# Designing a minibinder for a Dehalococcoides cofactor biosynthesis protein

Our target is a dinitrogenase iron-molybdenum cofactor biosynthesis domain-containing protein from Dehalococcoides mccartyi, possibly just one domain of it.

Target sequence: MSEAAVRDKVAVASYEGVLVNQHLGMAEQLFIYQRTDSGYVFAETRPTPEKGGGEERWKKLAEIIGDCQALLVNGIGETPNGILSDYGLAIYEVEGLVEYALEAIWQGKALRMPRRVARGCRRAMSGEGGMGCG

Starting binder, a helical design of 94 residues: NFDPELEKAELYAQFLERASRRVREMKNLEELRQEKKMIAFVYRSVNFRLRFLDRRPDRKRARDRKRRYKRVRRRAKRIYRELKRKIREAERAQ

Co-folded model of the target and the binder:
């Protein structure tokens, strides 16, 4: 089964598969995009492991998306970041249109967009509702 | 003033504009079906947001957000209908 070196997919934490808009810890599924000769195309969704379980949850996730070269998230904790990176996954903390990020990855361009696209929107600070952060 | 919900609606609009251009030239049945799934995901997400906004007090910001999301929803619905027609045609050609 495994051409273990083949990582021809990208996983995205998203509510609908179009915007990178979910923190990894809150995602119950990931949208999977398959590399083709003309770009990345949506293939399927995959459930994430149940919350809890500590580091084991993230090791299971690494297996579930072992065929992915990259993971796009709106946010990620230090523990999953470390574990998933150790499994060879490139982790991008970004927001905005998934297809723009996928185009950059397909073209071999760096994702040079800020980790937060909107400069004044620092949600990590407080619970103010004005950010409307969806 | 920056409004994250209006920016999000604009991103959905950008996606749908690009999708509309793709659909014009798309003939492969599997590609049509996958595109239809993506449009349906957007439609459901936007529809959910509109129902949420209907339950909030009437404010200027809420009205602007509703107006923008309704526009996005209408476009998604039009593209979805076009995809249904193209899928039906492709299935008959098999």
């Amino acid at each position: 089964m495994s051409e273990a070196a083949v990582r021809d997919k990208v996983a995205v934490a998203s509510y609908e598969g179009v915007l990178v808009n979910q923190h990894l810890g809150m995602a119950e599924q990931l949208f999977i995009y398959q590399r083709t000769d003309s770009g990345y195309v949506f293939a399927e969704t995959r459930p994430t492991p149940e919350k809890g379980g500590g580091e084991e949850r993230w090791k299971k996730l690494a297996e579930i998306i072992g065929d992915c070269q990259a993971l796009l998230v709106n946010g990620i904790g230090e523990t999953p970041n470390g574990i998933l990176s150790d499994y060879g996954l490139a982790i991008y903390e970004v927001e905005g249109l998934v297809e723009y990020a996928l185009e950059a990855i397909w073209q071999g361009k760096a994702l040079r967009m800020p980790r937060r696209v909107a400069r004044g929107c620092r949600r990590a600070m407080s619970g103010e509702g004005g950010m409307g952060c969806g | 003033n920056f409004d994250p919900e209006l920016e999000k609606a604009e991103l959905y609009a950008q996606f749908l504009e690009r999708a509309s251009r793709r659909v014009r030239e798309m003939k492969n049945l599997e590609e049509l079906r996958q595109e239809k799934k993506m449009i349906a995901f957007v439609y459901r997400s936007v529809n959910f947001r509109l129902r949420f906004l209907d339950r909030r007090p009437d404010r200027k910001r809420a009205r602007d957000r509703k107006r923008r999301y309704k526009r996005v929803r209408r476009r998604a619905k039009r593209i979805y209908r076009e995809l249904k027609r193209k899928i039906r045609e492709a299935e008959r050609a098999q």

The starting site includes the target's E16-to-L19 loop, F42, and the stretch around L97, E99 and Y100. Every structure and outcome here is computed, and none is measured. Each round changes binder residues in the incumbent, the best design so far.

## M38->F + V42->R

On the binder's second helix, M38 rests against target G17 and F42, and V42 against target V18. True or false: this pair weakens predicted binding?

True, and severely. The model finds no reliable placement for the binder. Extra bulk or a charge beside the target's V18 could be responsible, but we cannot separate them.

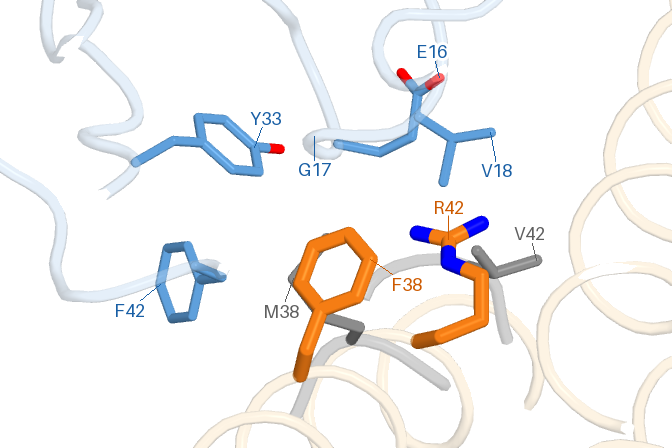
M38->F + V42->R near target E16, G17, V18, Y33 and F42, with old side chains gray, new ones orange and target residues blue. Dashes in these pictures mark polar contacts in a single prediction; the text follows the consensus of the predictions, so the two can differ.

## K8->E

K8, on the first helix, lies against target L19. Give me a call on glutamate: keep, cut, or indifferent?

Keep; predicted binding improves, and we have a new incumbent. E8 only grazes L19, so contacts don't explain the gain. Trimming this binder's abundant positive charge may help.

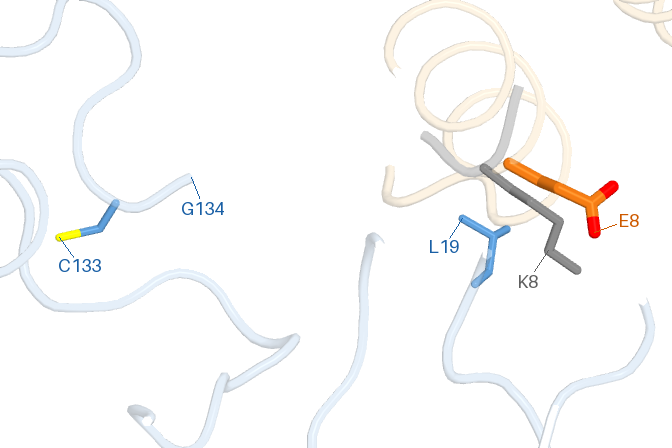
K8->E with target L19, C133 and G134.

## L11->E + Y12->L

On the first helix, L11 touches target L19 and L97. Y12 covers target E16, V18 and L19, hydrogen-bonding to E16. In what direction, if any, does this pair move predicted binding?

Sharply downward. E11 loses L97, and L12 keeps the packing but not the hydrogen bond. The binder shifts, and its F15 and R18 stop packing against target E99. A carboxylate probably suits this greasy patch poorly, though either change could be at fault.

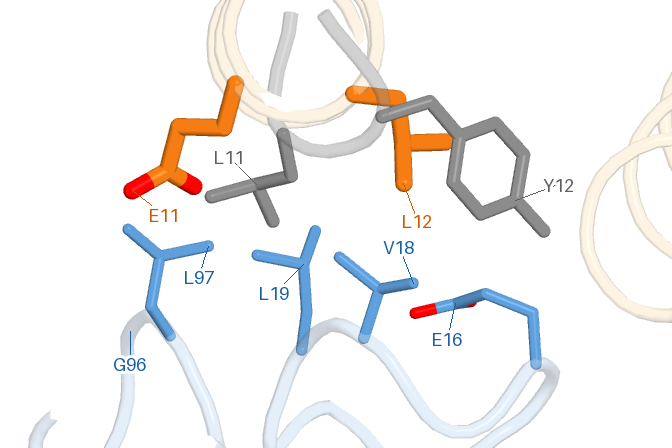
L11->E + Y12->L with target E16, V18, L19, G96 and L97.

## M38->F

M38 still sits on target G17 and F42. Is modelled binding worse or better with phenylalanine here as the only change?

Worse. F38 adds contact with target V18, but the binder moves and its F41 leaves target F42. A rigid ring seems to fit less easily than flexible methionine.

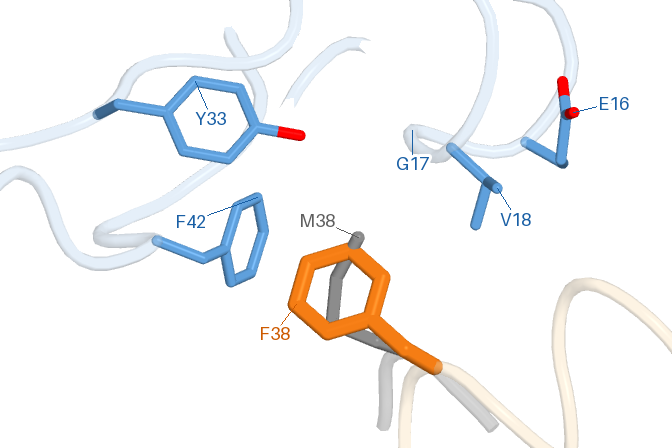
M38->F with target E16, G17, V18, Y33 and F42.

## E7->F + Y12->V

E7, on the first helix, has no lasting partner, while Y12 spans target E16, V18 and L19. Does this pair compromise predicted binding relative to the incumbent?

Yes, it does. F7 finds no partner either, and V12 retains only L19. In the shifted pose, binder R18 loses its salt bridge to target E103. Valine is probably too short to do the tyrosine's job.

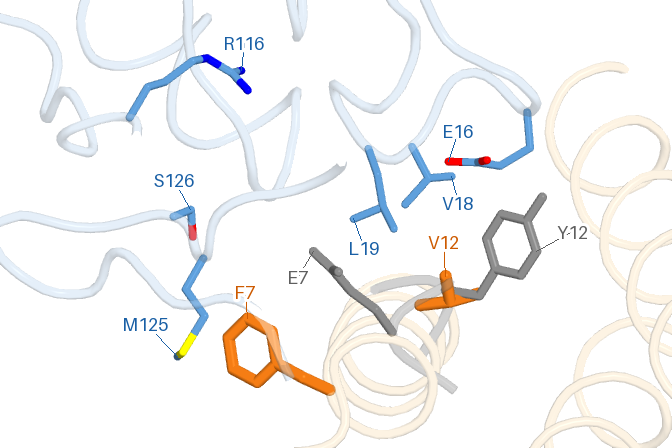
E7->F + Y12->V with target E16, V18, L19, R116, M125 and S126.

## E8->T + Q34->D

E8 brushes target L19, and Q34, on the second helix, brushes target F42 and A43. True or false: this pair makes a weaker predicted binder?

True, by a wide margin, and no trustworthy pose emerges. Such light contacts hardly explain that, although both replacements are poorer helix formers.

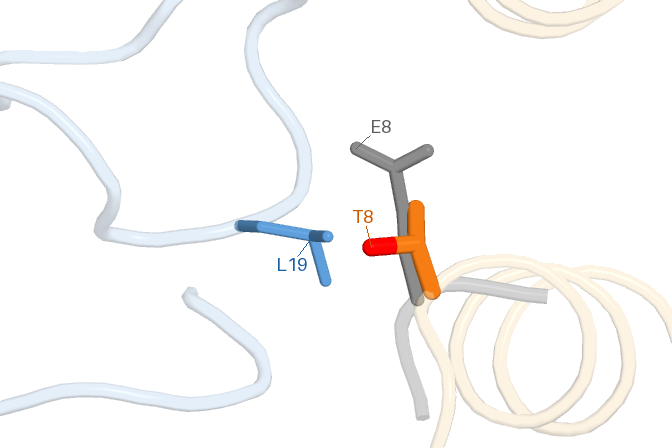
E8->T beside target L19, with the variant laid onto the earlier design's pose.

## L11->Q + Y12->I

L11 lies between target L19 and L97, and Y12 hydrogen-bonds to target E16 while covering V18 and L19. Keep, cut, or indifferent?

Cut; computed binding worsens. Q11 preserves both of leucine's partners, but I12 holds only L19. The binder shifts, and its R18 again loses target E103. The resemblance to the valine round suggests that losing tyrosine is the larger problem.

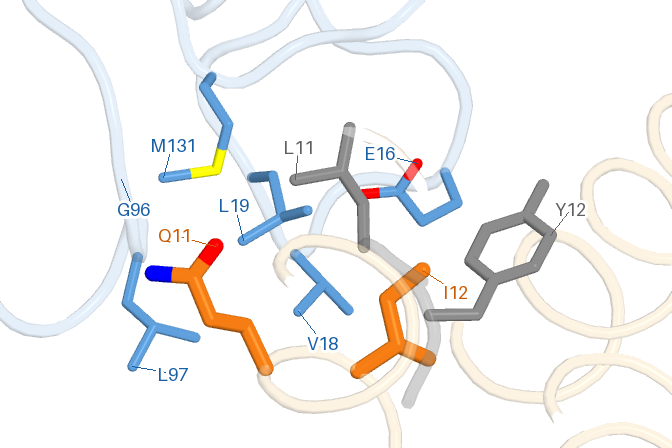
L11->Q + Y12->I with target E16, V18, L19, G96, L97 and M131.

## E7->R + F48->R

Neither E7 on the first helix nor F48 on the second touches the target steadily. Which way, if at all, do these arginines move predicted binding?

Upward, and both join the incumbent. The pose adjusts, R7 forms a salt bridge with target E95, and R48 skims target Y15 and E16. Positive charge plausibly complements these acidic surroundings, but neither change can claim the credit alone.

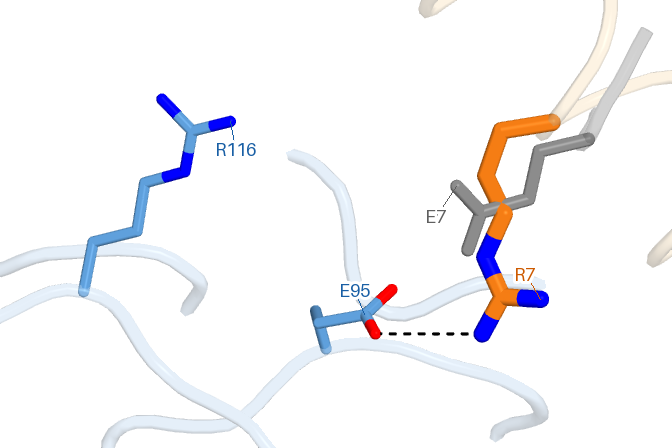
E7->R with target E95 and R116.

## L11->N + Y12->K

L11 now contacts target L19 and G96. Y12 lies on target E16 and L19, still hydrogen-bonded to E16. Is predicted binding worse or better with this pair?

Far worse, with no dependable docking. Replacing both residues with polar ones likely strips away too much of the surface that covers L19.

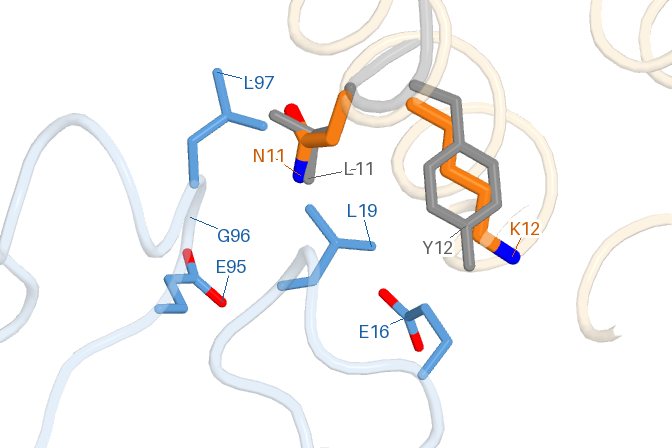
L11->N + Y12->K with target E16, L19, E95, G96 and L97.

## A9->I + F52->E

A9 on the first helix and F52 on the second both lack steady target contacts. Does this pair compromise modelled binding?

No, it improves it, and the incumbent takes both. Neither new residue engages the target, yet the binder repositions and its R18 leaves target Y100. Direct contacts don't explain this gain; the effect may run through the binder's own helices.

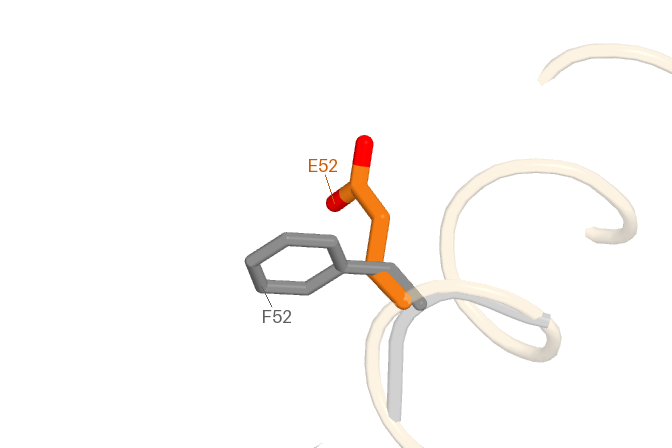
F52->E, with the old binder laid onto the new pose and no target residue close enough to draw.

## Q34->L

In the incumbent's new position, Q34 hydrogen-bonds to target N74 and the backbone of target N21. True or false: leucine weakens predicted binding?

False; it barely shifts, and the incumbent stays. The binder moves, and L34 settles against target Q22. That packing may offset the lost hydrogen bonds.

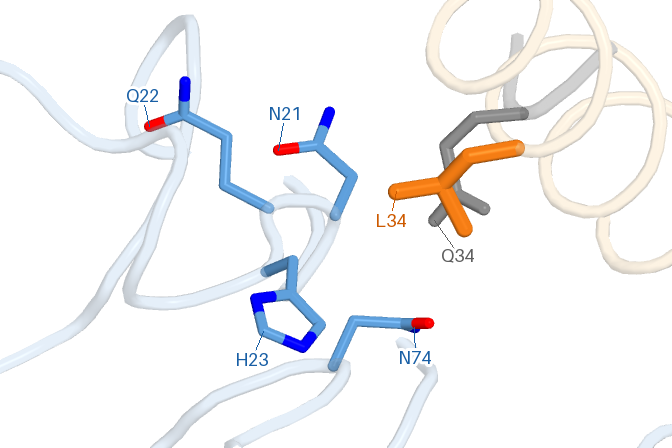
Q34->L with target N21, Q22, H23 and N74.

## Q34->L + M38->F

Q34 hydrogen-bonds to target N21 and N74, and M38 now leans on those same residues. What is your call: keep, cut, or indifferent?

Indifferent; predicted binding is about flat, so neither is adopted. In an altered pose, L34 lightly touches target Y15, N21 and N74, while F38 keeps methionine's partners and adds target L19. This arrangement apparently has room for the ring but gains nothing from it.

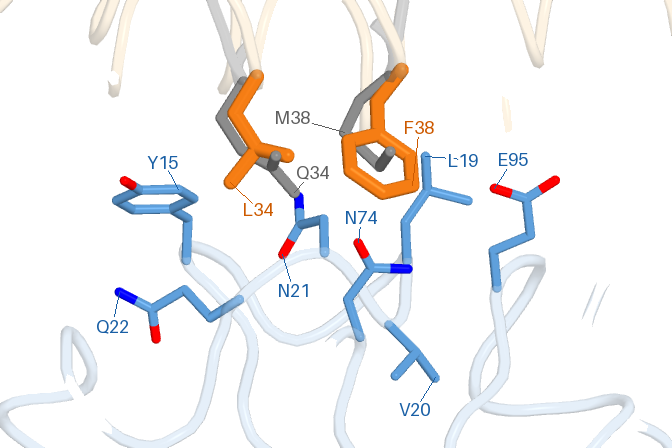
Q34->L + M38->F with target Y15, L19, V20, N21, Q22, N74 and E95.

## N1->S + Y80->G

N1 at the binder's tip and Y80 on its third helix have no stable target partners. In what direction, if any, does predicted binding move?

No clear direction, and the incumbent stands. Neither replacement gains a partner, though a shift brings binder M38 onto target L19. Glycine can destabilize a helix, so this result is no assurance about folding.

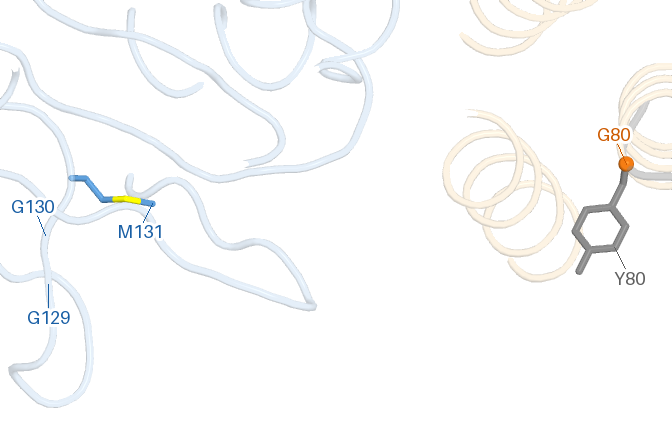
Y80->G with target G129, G130 and M131.

## L11->I + Y43->Q

L11 now nestles against target V18, L97 and E99, while Y43 on the second helix makes no regular target contact. Is computed binding worse or better with this pair?

Much worse; the model cannot settle on a complex. Isoleucine's branching might spoil the fit, or Y43 might support the binder's fold. The pair leaves that open.

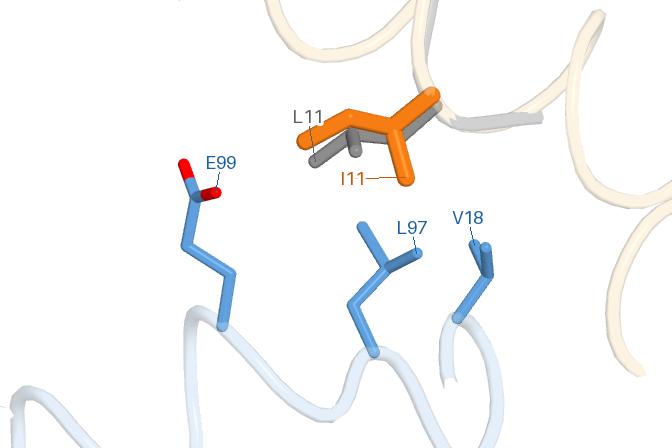
L11->I with target V18, L97 and E99, the variant laid onto the earlier design's pose.

## D3->E + M38->F

D3, in the binder's opening loop, has no consistent partner, and M38 rests on target N21 and N74. Does this pair compromise predicted binding?

Yes, heavily. E3 stays unengaged, while F38 lands on target G17, V18, Y33 and F42, and binder L11 loses target L97. The ring also sat by G17 and F42 in its solo loss, so it may be costly in that placement, though D3->E could contribute.

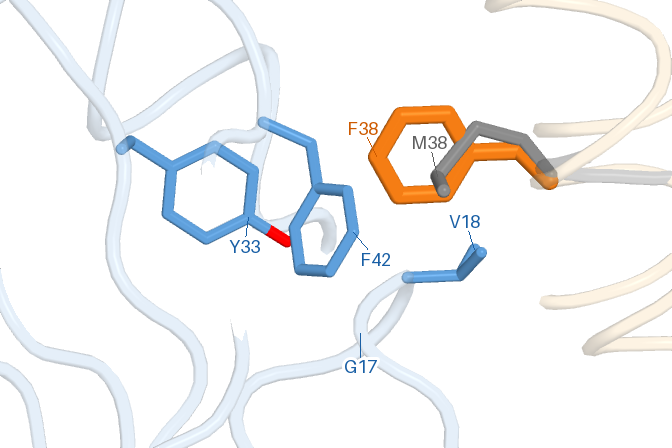
M38->F with target G17, V18, Y33 and F42, the old binder laid onto the new pose.

## L11->Q + S45->A

L11 contacts target V18, L97 and E99, while S45 on the second helix has no steady partner. True or false: this pair weakens predicted binding?

False; it is roughly level, and the incumbent remains. The binder resettles, with Q11 against target L19 and hydrogen-bonded to target E95, and A45 against target Y15 and E16. Binder R7 also nears the like-charged target R116. Gains and losses may cancel.

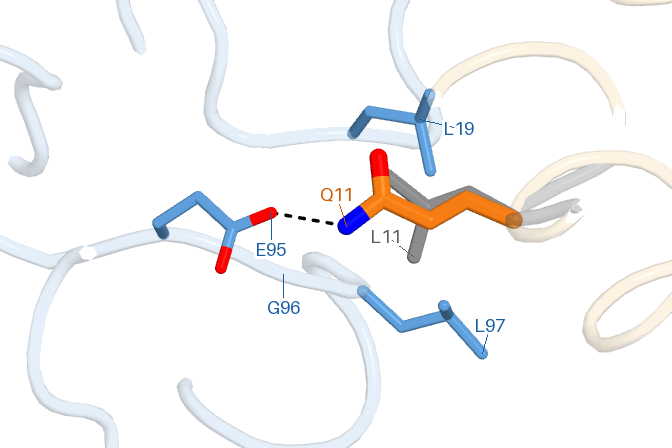
L11->Q with target L19, E95, G96 and L97, the old binder laid onto the new pose.

## What the target wants from a binder

The best design carries E7->R + K8->E + A9->I + F48->R + F52->E. Its modelled interface is confident, and its predicted binding is far better than the starting design's.

Final sequence: NFDPELREIELYAQFLERASRRVREMKNLEELRQEKKMIAFVYRSVNRRLRELDRRPDRKRARDRKRRYKRVRRRAKRIYRELKRKIREAERAQ

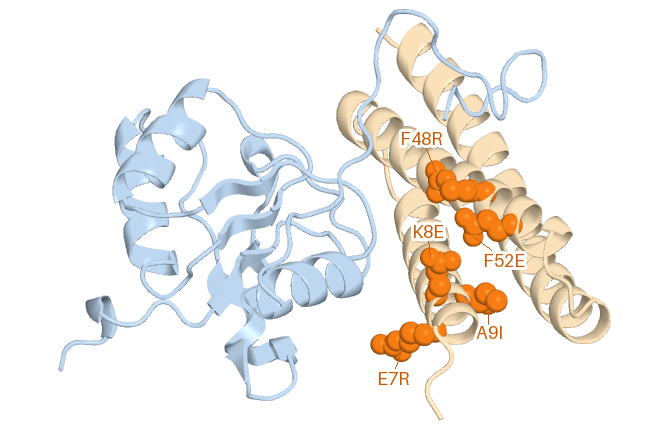
The final complex, with the target pale blue, the binder pale orange and side chains that differ from the start as orange spheres.

The predictions favor a nonpolar center on the first helix: binder L11, Y12 and F15 together cover target V18, L19 and L97. Charged residues flank it. Binder R7 pairs with target E99, R22 pairs with target E16, and E8 hydrogen-bonds to target Y100.

On the second helix, binder E31 hydrogen-bonds to target Y15, and F41 lies on target E95 and G96. Binder Q34 and M38 meet target N21 and N74, although leucine does about as well at 34. Binder I9, R48 and E52 arrive in favorable pairs without forming firm contacts.

The predictions also favor keeping tyrosine at 12, since every variant without it falls behind, always alongside another change. Position 11 does best with leucine or, in one pairing, glutamine; variants with glutamate, asparagine or isoleucine there fare badly. Avoid phenylalanine at 38, which at best ties with flexible methionine. Because the modelled pose moves so often, treat each residue pairing as provisional.